The target is the CUB domain of human seizure protein 6 homolog.

Target sequence: CSGEITDSAGVVLSPNWPEPYGRGQDCIWGVHVEEDKRIMLDIRVLRIGPGDVLTFYDGDDLTARVLGQYSGPRSHFKLFTSMADVTIQFQSDPGTSVLGYQQGFVIHFFEV

Starting binder: SKEELEEIIRELEEIKRRLARVLKRVRALLSSSPKDIKLLDIHIYIGDTINDLINLIRELKAQ

The predicted pose of the binder on its target:
């Protein structure tokens, strides 16, 4: 549930989507576009539990500035990077939450 | 009857499996045309339908 992506457009899905994602996930994706370009992230679906976290870092690793950090469900929204890279991290609570039947997320991205 | 409910559940699980096969085919098309918004919408719609079936089956089994 991790990887590096150098395409100019694509989709990042939660593990098992559309099946519920598992507990104790720590997934990391890097998206890299042309150096003089930026990334538009179109978060089409975000249905994660209150103890689970989706974080967008404005750069090519986890030390970059946090562009956004989200728990729980959220309506469709967009994010724009200031860098030619974004790092996306999804962490699901390893606990025994009985609320853990969440669909996950669908993120579309475009080089802009 | 309990037997009828069990048959309905089996049928719903088969429908879900068939939708999953269609979704795999749509995902392949989307991979080769990642800027196609219509394919993305279709992918999400079918995915949401499968998720609804998962929840429905869970509810029926809890009866």
């Amino acid at each position: 549930c991790s990887g590096e992506i150098t395409d100019s457009a694509g989709v990042v899905l939660s593990p098992n989507w559309p099946e519920p994602y598992g507990r104790g996930q720590d997934c990391i994706w890097g998206v890299h576009v042309e150096e003089d370009k930026r990334i538009m992230l179109d978060i089409r679906v975000l249905r994660i539990g209150p103890g689970d976290v989706l974080t967008f870092y404005d750069g090519d690793d986890l030390t970059a500035r946090v562009l956004g950090q989200y728990s729980g469900p959220r309506s469709h929204f967009k994010l724009f990077t200031s860098m030619a890279d974004v790092t996306i991290q999804f962490q699901s609570d390893p606990g025994t939450s009985v609320l853990g039947y969440q669909q996950g997320f669908v993120i579309h991205f475009f080089e802009v | 009857s309990k037997e009828e409910l069990e048959e309905i559940i089996r049928e719903l699980e088969e429908i879900k499996r068939r939708l999953a096969r269609v979704l795999k085919r749509v995902r392949a098309l989307l991979s080769s045309s990642p800027k196609d918004i219509k394919l993305l919408d279709i992918h999400i719609y079918i995915g949401d339908t499968i998720n609804d079936l998962i929840n429905l089956i869970r509810e029926l089994k809890a009866q």

Every structure and every judgment about binding here comes from a computed prediction of the interface, not from measurement.

## Candidate 1: Ile37 to Gln

The first mutation takes the binder's isoleucine 37, in helix 2, to glutamine. The isoleucine only grazes the target's Arg44, His108 and Phe110. On the prediction, I'd call this a big winner for binding. Gln37 brushes just Arg44, and binder Arg27 stops packing against target Leu13, so the contacts don't explain the gain. Perhaps a polar residue simply suits this marginal position. This candidate becomes the template, the best design so far and the base for further mutations.

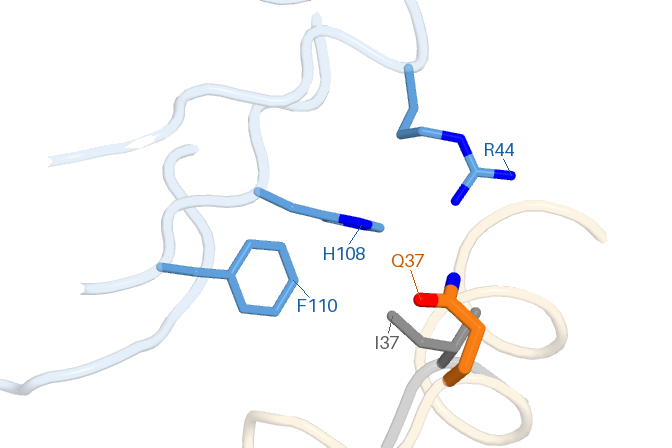
Isoleucine 37 (old side chain, gray) to glutamine (new, orange), with the target's Arg44, His108 and Phe110 in blue. These views use one predicted model apiece and draw its polar contacts as dashes; the text goes by what most predictions agree on, which may be fewer bonds.

## Candidate 2: Asp36 to Ser

Aspartate 36, a binder loop residue with no lasting target contact, goes to serine. The binder is predicted to hold the target more loosely than the template does. Ser36 makes no lasting contact either, and binder Leu30 gains packing against target Val11, which leaves the loss unexplained.

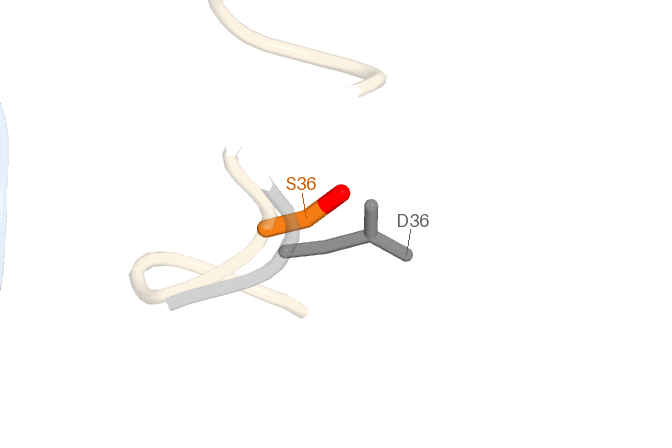
Aspartate 36 to serine, with no target residue near enough to draw.

## Candidate 3: Ile54 to Ser

In helix 2, isoleucine 54 rests against the target's Glu19 and Pro20, and here it becomes serine. The modelled complex is much less tight than the template's. Ser54 hydrogen-bonds to Glu19 but gives up the packing, which suggests that covering this target loop matters more than bonding to it.

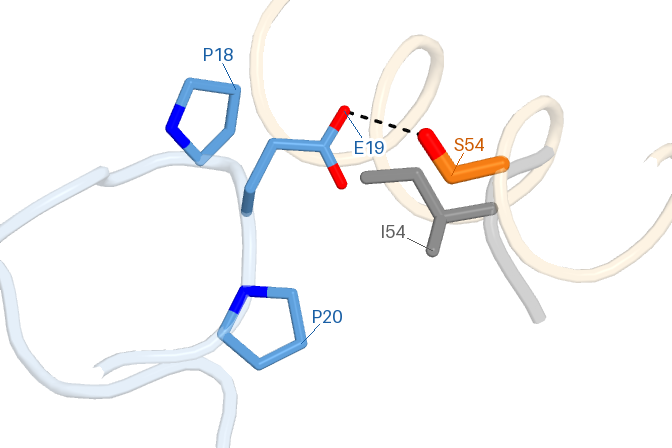
Isoleucine 54 to serine, beside the target's Pro18, Glu19 and Pro20.

## Candidate 4: Leu40 to Ile

Leucine 40 to isoleucine alters a helix 2 residue lying against the target's His108 and Phe110. Relative to the template, the mutation is predicted to favor complex formation. Ile40 keeps only His108. Elsewhere, binder Arg27 regains target Leu13, while binder Ile44 loses target Val106. My guess is that branching nearer the backbone seats the helix better on the target's strands. This is the new template, carrying Gln37 and Ile40.

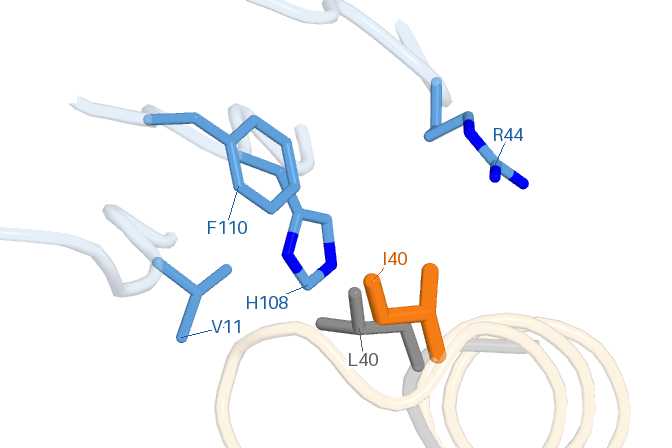
Leucine 40 to isoleucine, with the target's Val11, Arg44, His108 and Phe110.

## Candidate 5: His43 to Phe

Histidine 43 of helix 2, which sits against the target's Leu13 and Trp17, becomes phenylalanine. The binder is expected to lose affinity relative to the template. Phe43 keeps the same partners, but binder Arg27 comes off Leu13. The larger, nonpolar ring may disturb how the binder's helices share that patch.

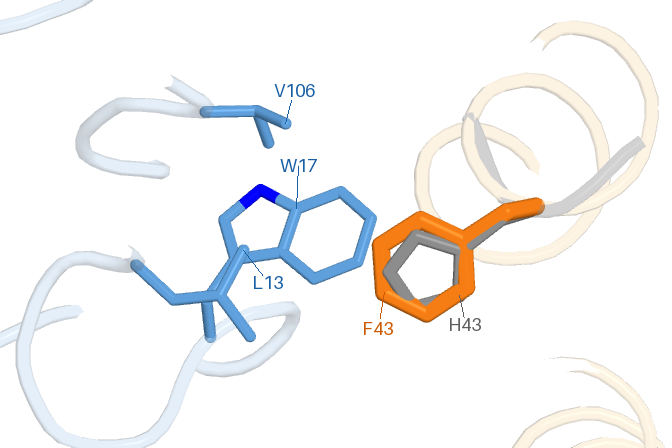
Histidine 43 to phenylalanine, near the target's Leu13, Trp17 and Val106.

## Candidate 6: Asp36 to Ser

Aspartate 36 to serine returns, now alongside Ile40, with the loop aspartate still making no stable target contact. With the serine in place, the binder appears to match the template in predicted binding. Ser36 doesn't engage the target either, so its earlier cost may depend on the surrounding sequence. The template keeps Asp36.

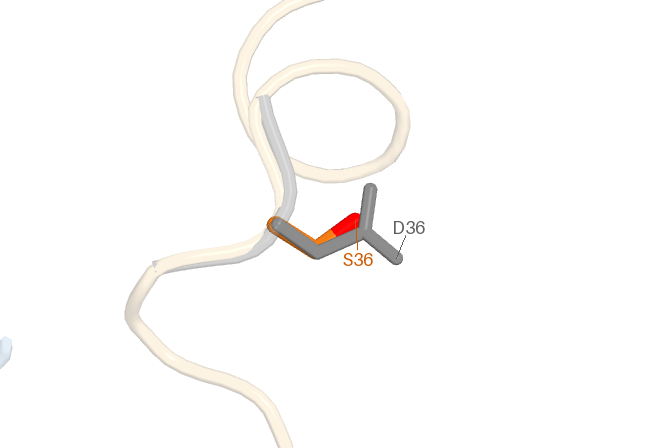
Aspartate 36 to serine, with no target residue within drawing range.

## Candidate 7: Leu23 to Glu

In helix 1, leucine 23 leans on the target's Pro18 and is changed to glutamate. I'd call this a loser against the template for predicted binding. Glu23 touches target Trp17 as well as Pro18, but binder Asn51 loses its hydrogen bond to the Pro18 backbone. A carboxylate is probably costly to desolvate against these rings.

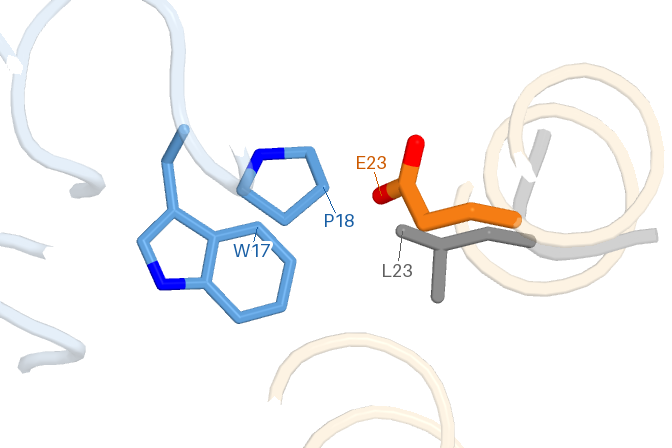
Leucine 23 to glutamate, beside the target's Trp17 and Pro18.

## Candidate 8: Ile40 to His

Isoleucine 40, the helix 2 contact with the target's His108, goes to histidine. The binder is predicted to hold on far more loosely than the template does. No reliable binding geometry emerges, so I can only suspect that a flat, polar ring fits badly where a compact aliphatic group sat.

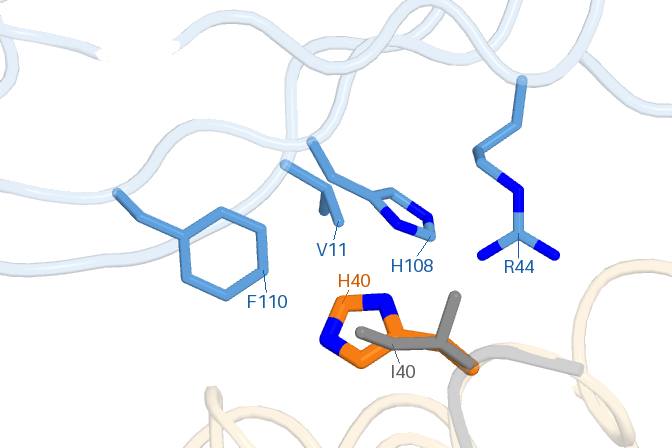
Isoleucine 40 to histidine, with the target's Val11, Arg44, His108 and Phe110.

## Candidate 9: Leu30 to Gln

Leucine 30 to glutamine changes a helix 1 residue that only skims the target's His108. The computed complex binds much less tightly than the template's. Gln30 skims His108 too, while binder Ile44 picks up target Val106 and binder Asp48 loses its hydrogen bond to target Gln103. That hardly accounts for so large a drop, and the leucine may instead support the binder's own fold.

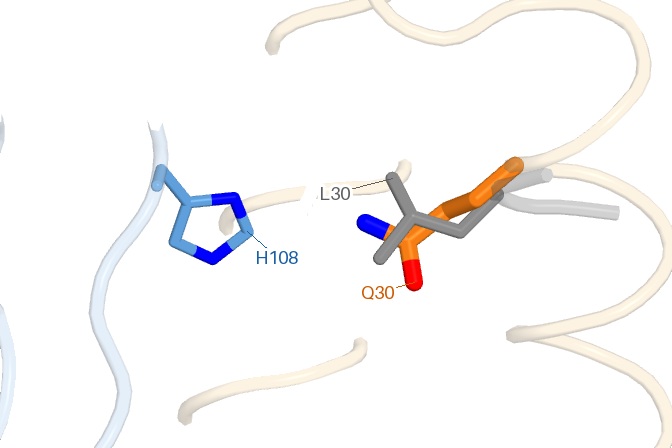
Leucine 30 to glutamine, near the target's His108.

## Candidate 10: Ile40 to Gln

Here isoleucine 40, packed against the target's His108, becomes glutamine. Relative to the template, the mutation seems to disfavor complex formation in the model. Gln40 retains His108 and even adds a hydrogen bond to target Arg44. Presumably that bond doesn't repay the cost of partly burying an amide.

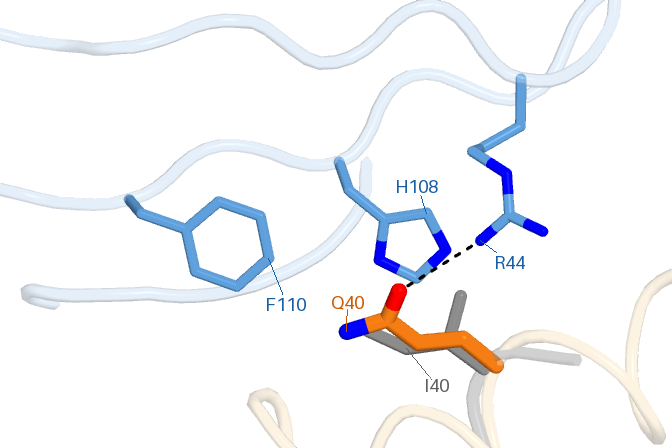
Isoleucine 40 to glutamine, with the target's Arg44, His108 and Phe110.

## Candidate 11: Ile40 to Glu

Isoleucine 40 to glutamate puts an acid at the same contact with target His108. The binder is expected to show a large loss in affinity relative to the template. The model cannot place it with confidence, so there are no new contacts to read. Target Arg44 is nearby, but burying a charge probably costs more than any attraction returns.

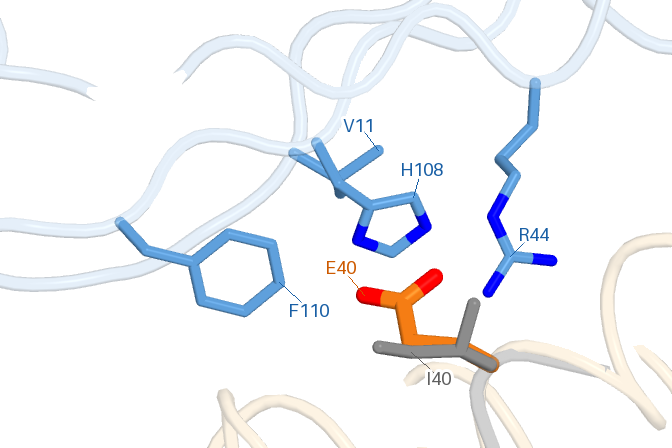
Isoleucine 40 to glutamate, overlaid on the template's pose, with the target's Val11, Arg44, His108 and Phe110.

## Candidate 12: Lys16 to Gly

Lysine 16 in helix 1, which forms a salt bridge with the target's Glu19, goes to glycine. With Gly16 in place, the binder is predicted to underperform the template badly. Its position on the target is uncertain. Glycine cannot make the salt bridge and also tends to destabilize helices, and either could be responsible.

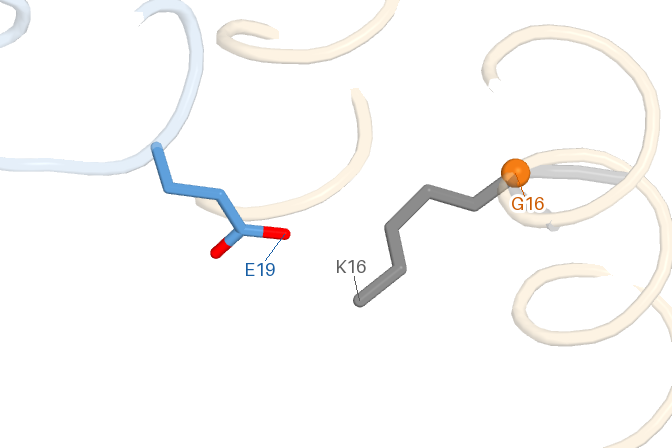
Lysine 16 to glycine, overlaid on the template's pose, with the target's Glu19.

## Candidate 13: Ile44 to Val

Isoleucine 44 to valine trims a helix 2 side chain lying along the target's Arg44. I'd call this neutral for predicted binding. Val44 still meets Arg44, and binder Leu30 now settles against target His108. The smaller branched residue seems to do the same job, and the template keeps Ile44.

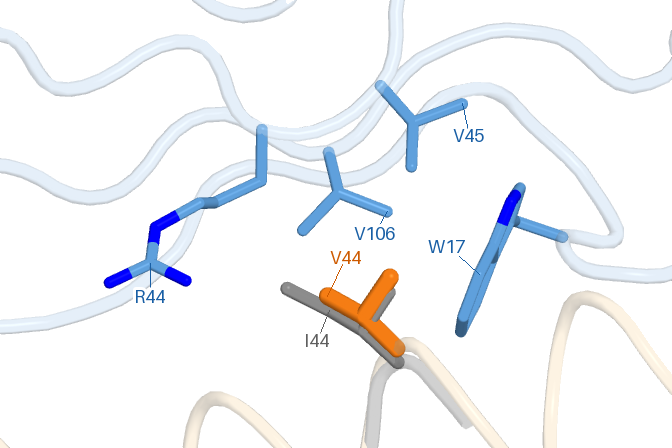
Isoleucine 44 to valine, among the target's Trp17, Arg44, Val45 and Val106.

## Candidate 14: Ile54 to Glu

Isoleucine 54, which in this template packs against the target's Glu19, becomes glutamate. The binder's predicted hold is far looser than the template's. There is no trustworthy docked arrangement, but the likely trouble is an acid facing an acid where there had been nonpolar packing.

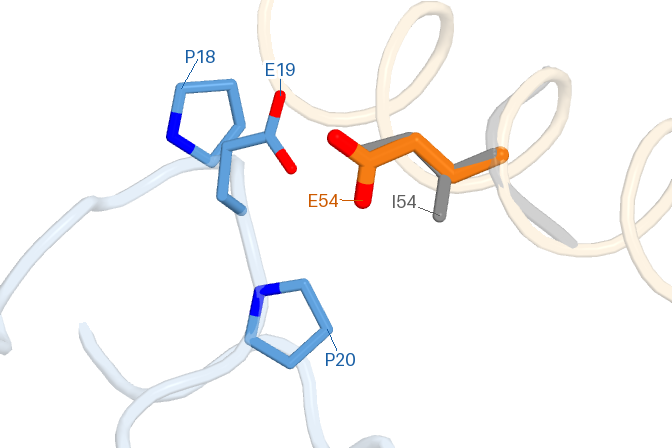
Isoleucine 54 to glutamate, overlaid on the template's pose, with the target's Pro18, Glu19 and Pro20.

## Candidate 15: Ile54 to Asn

Isoleucine 54 to asparagine puts a neutral amide at that same contact with target Glu19. The modelled complex binds less tightly than the template's. Asn54 hydrogen-bonds to Glu19, but binder Asp48 and Asn51 lose their hydrogen bonds to target Gln103 and the Pro18 backbone, respectively. As with serine, a polar bond seems a poor substitute for packing.

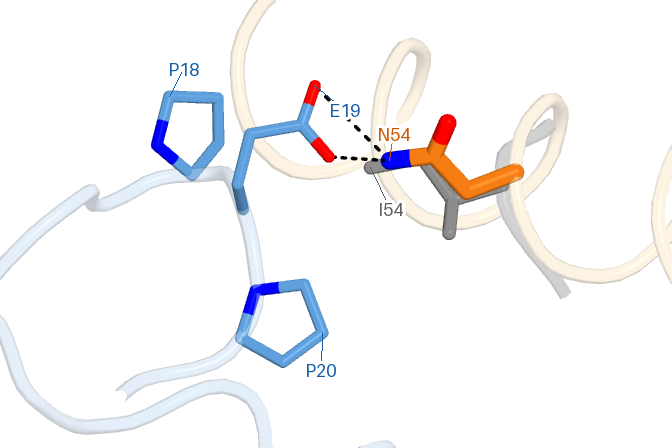
Isoleucine 54 to asparagine, beside the target's Pro18, Glu19 and Pro20.

## Candidate 16: Leu23 to Phe

Leucine 23, the helix 1 partner of the target's Pro18, goes to phenylalanine. Relative to the template, this is predicted to disfavor complex formation strongly. Phe23 reaches target Trp17 and Pro18, but binder Arg27 and His43 both lose target Leu13. I suspect the bulky ring props its neighbors away, so shape matters here as well as hydrophobicity.

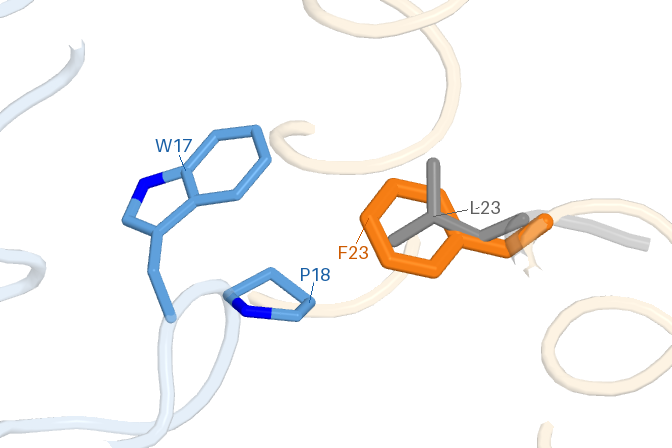
Leucine 23 to phenylalanine, beside the target's Trp17 and Pro18.

## Candidate 17: Asp48 to Thr

Aspartate 48 in helix 2 becomes threonine. The aspartate forms a salt bridge with the target's Arg47 and a hydrogen bond with its Gln103. The expected result is a loss in affinity relative to the template. Thr48 only brushes target Trp17, Val45 and Arg47, while binder Ile44 gains target Val45 and Val106. That extra packing apparently cannot replace the carboxylate's interactions.

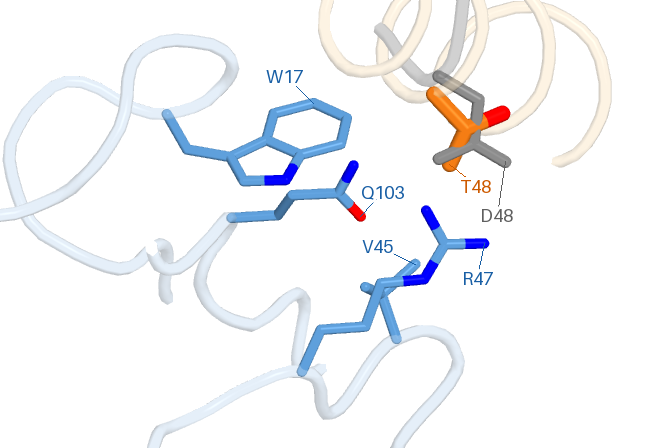
Aspartate 48 to threonine, with the target's Trp17, Val45, Arg47 and Gln103.

## Candidate 18: Ile40 to Trp

Isoleucine 40 to tryptophan brings an indole to the contact with target His108. With it in place, the binder appears to fall far short of the template in predicted binding. The model settles on no dependable arrangement, plausibly because the ring is too large to fit between the helix and the target's strands.

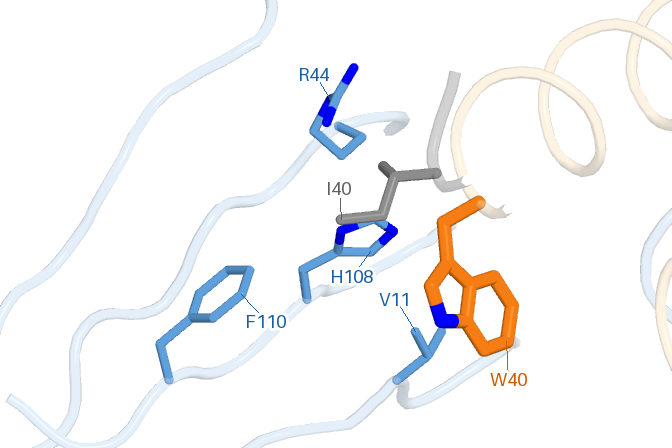
Isoleucine 40 to tryptophan, with the target's Val11, Arg44, His108 and Phe110.

## Candidate 19: Pro34 to Ile

Proline 34, in the binder's loop, rests on the target's Ala9 and is changed to isoleucine. Going by the prediction, I'd call it a loser against the template. Ile34 touches target Ala9 and Gly10, and binder Ile54 gains target Pro20. However, binder Lys35 leaves Ala9, and binder Arg27 and His43 leave target Leu13. Proline's rigidity may hold the loop in a shape that supports those contacts.

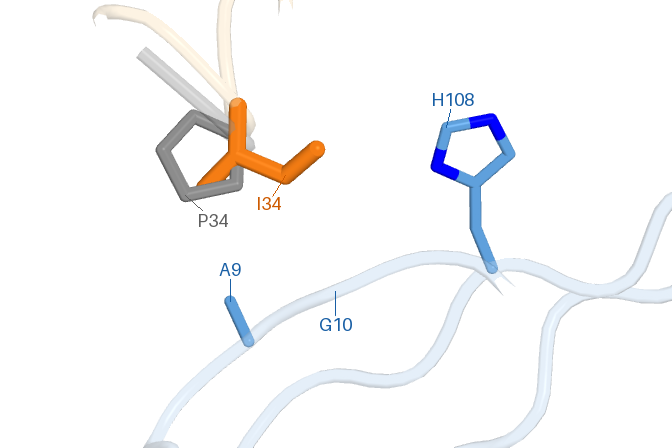
Proline 34 to isoleucine, near the target's Ala9, Gly10 and His108.

## The resulting design

The best design is candidate 4, which carries isoleucine 37 to glutamine and leucine 40 to isoleucine. It is predicted to bind far better than the starting binder, with a confidently modelled interface.

Final binder: SKEELEEIIRELEEIKRRLARVLKRVRALLSSSPKDQKLIDIHIYIGDTINDLINLIRELKAQ

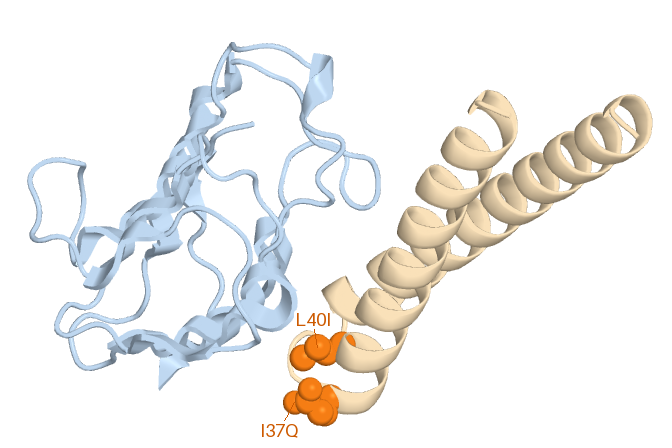
The whole final complex, with the target pale blue, the binder pale orange, and the mutated Gln37 and Ile40 side chains as orange spheres.

## What the target wants

The predictions favor medium-sized aliphatic side chains at the packing positions: binder Leu23 on target Pro18, Ile40 on target His108, and Ile54 on target Glu19. Binder position 44 accepts isoleucine or valine. They also favor keeping the charge pairs of Lys16 with target Glu19 and Asp48 with target Arg47. Binder Asp41 pairs with target Arg44 too, though no mutation tests it.

Elsewhere on the binder, the models prefer glutamine at 37, leucine at 30, proline at 34, and histidine at 43, which shares target Leu13 with binder Arg27. They disfavor aromatic rings at 23 and 40, polar or acidic replacements at 23, 40 and 54, and glycine at 16. At 40 and 54, a new hydrogen bond is not predicted to make up for losing a well-fitted nonpolar side chain.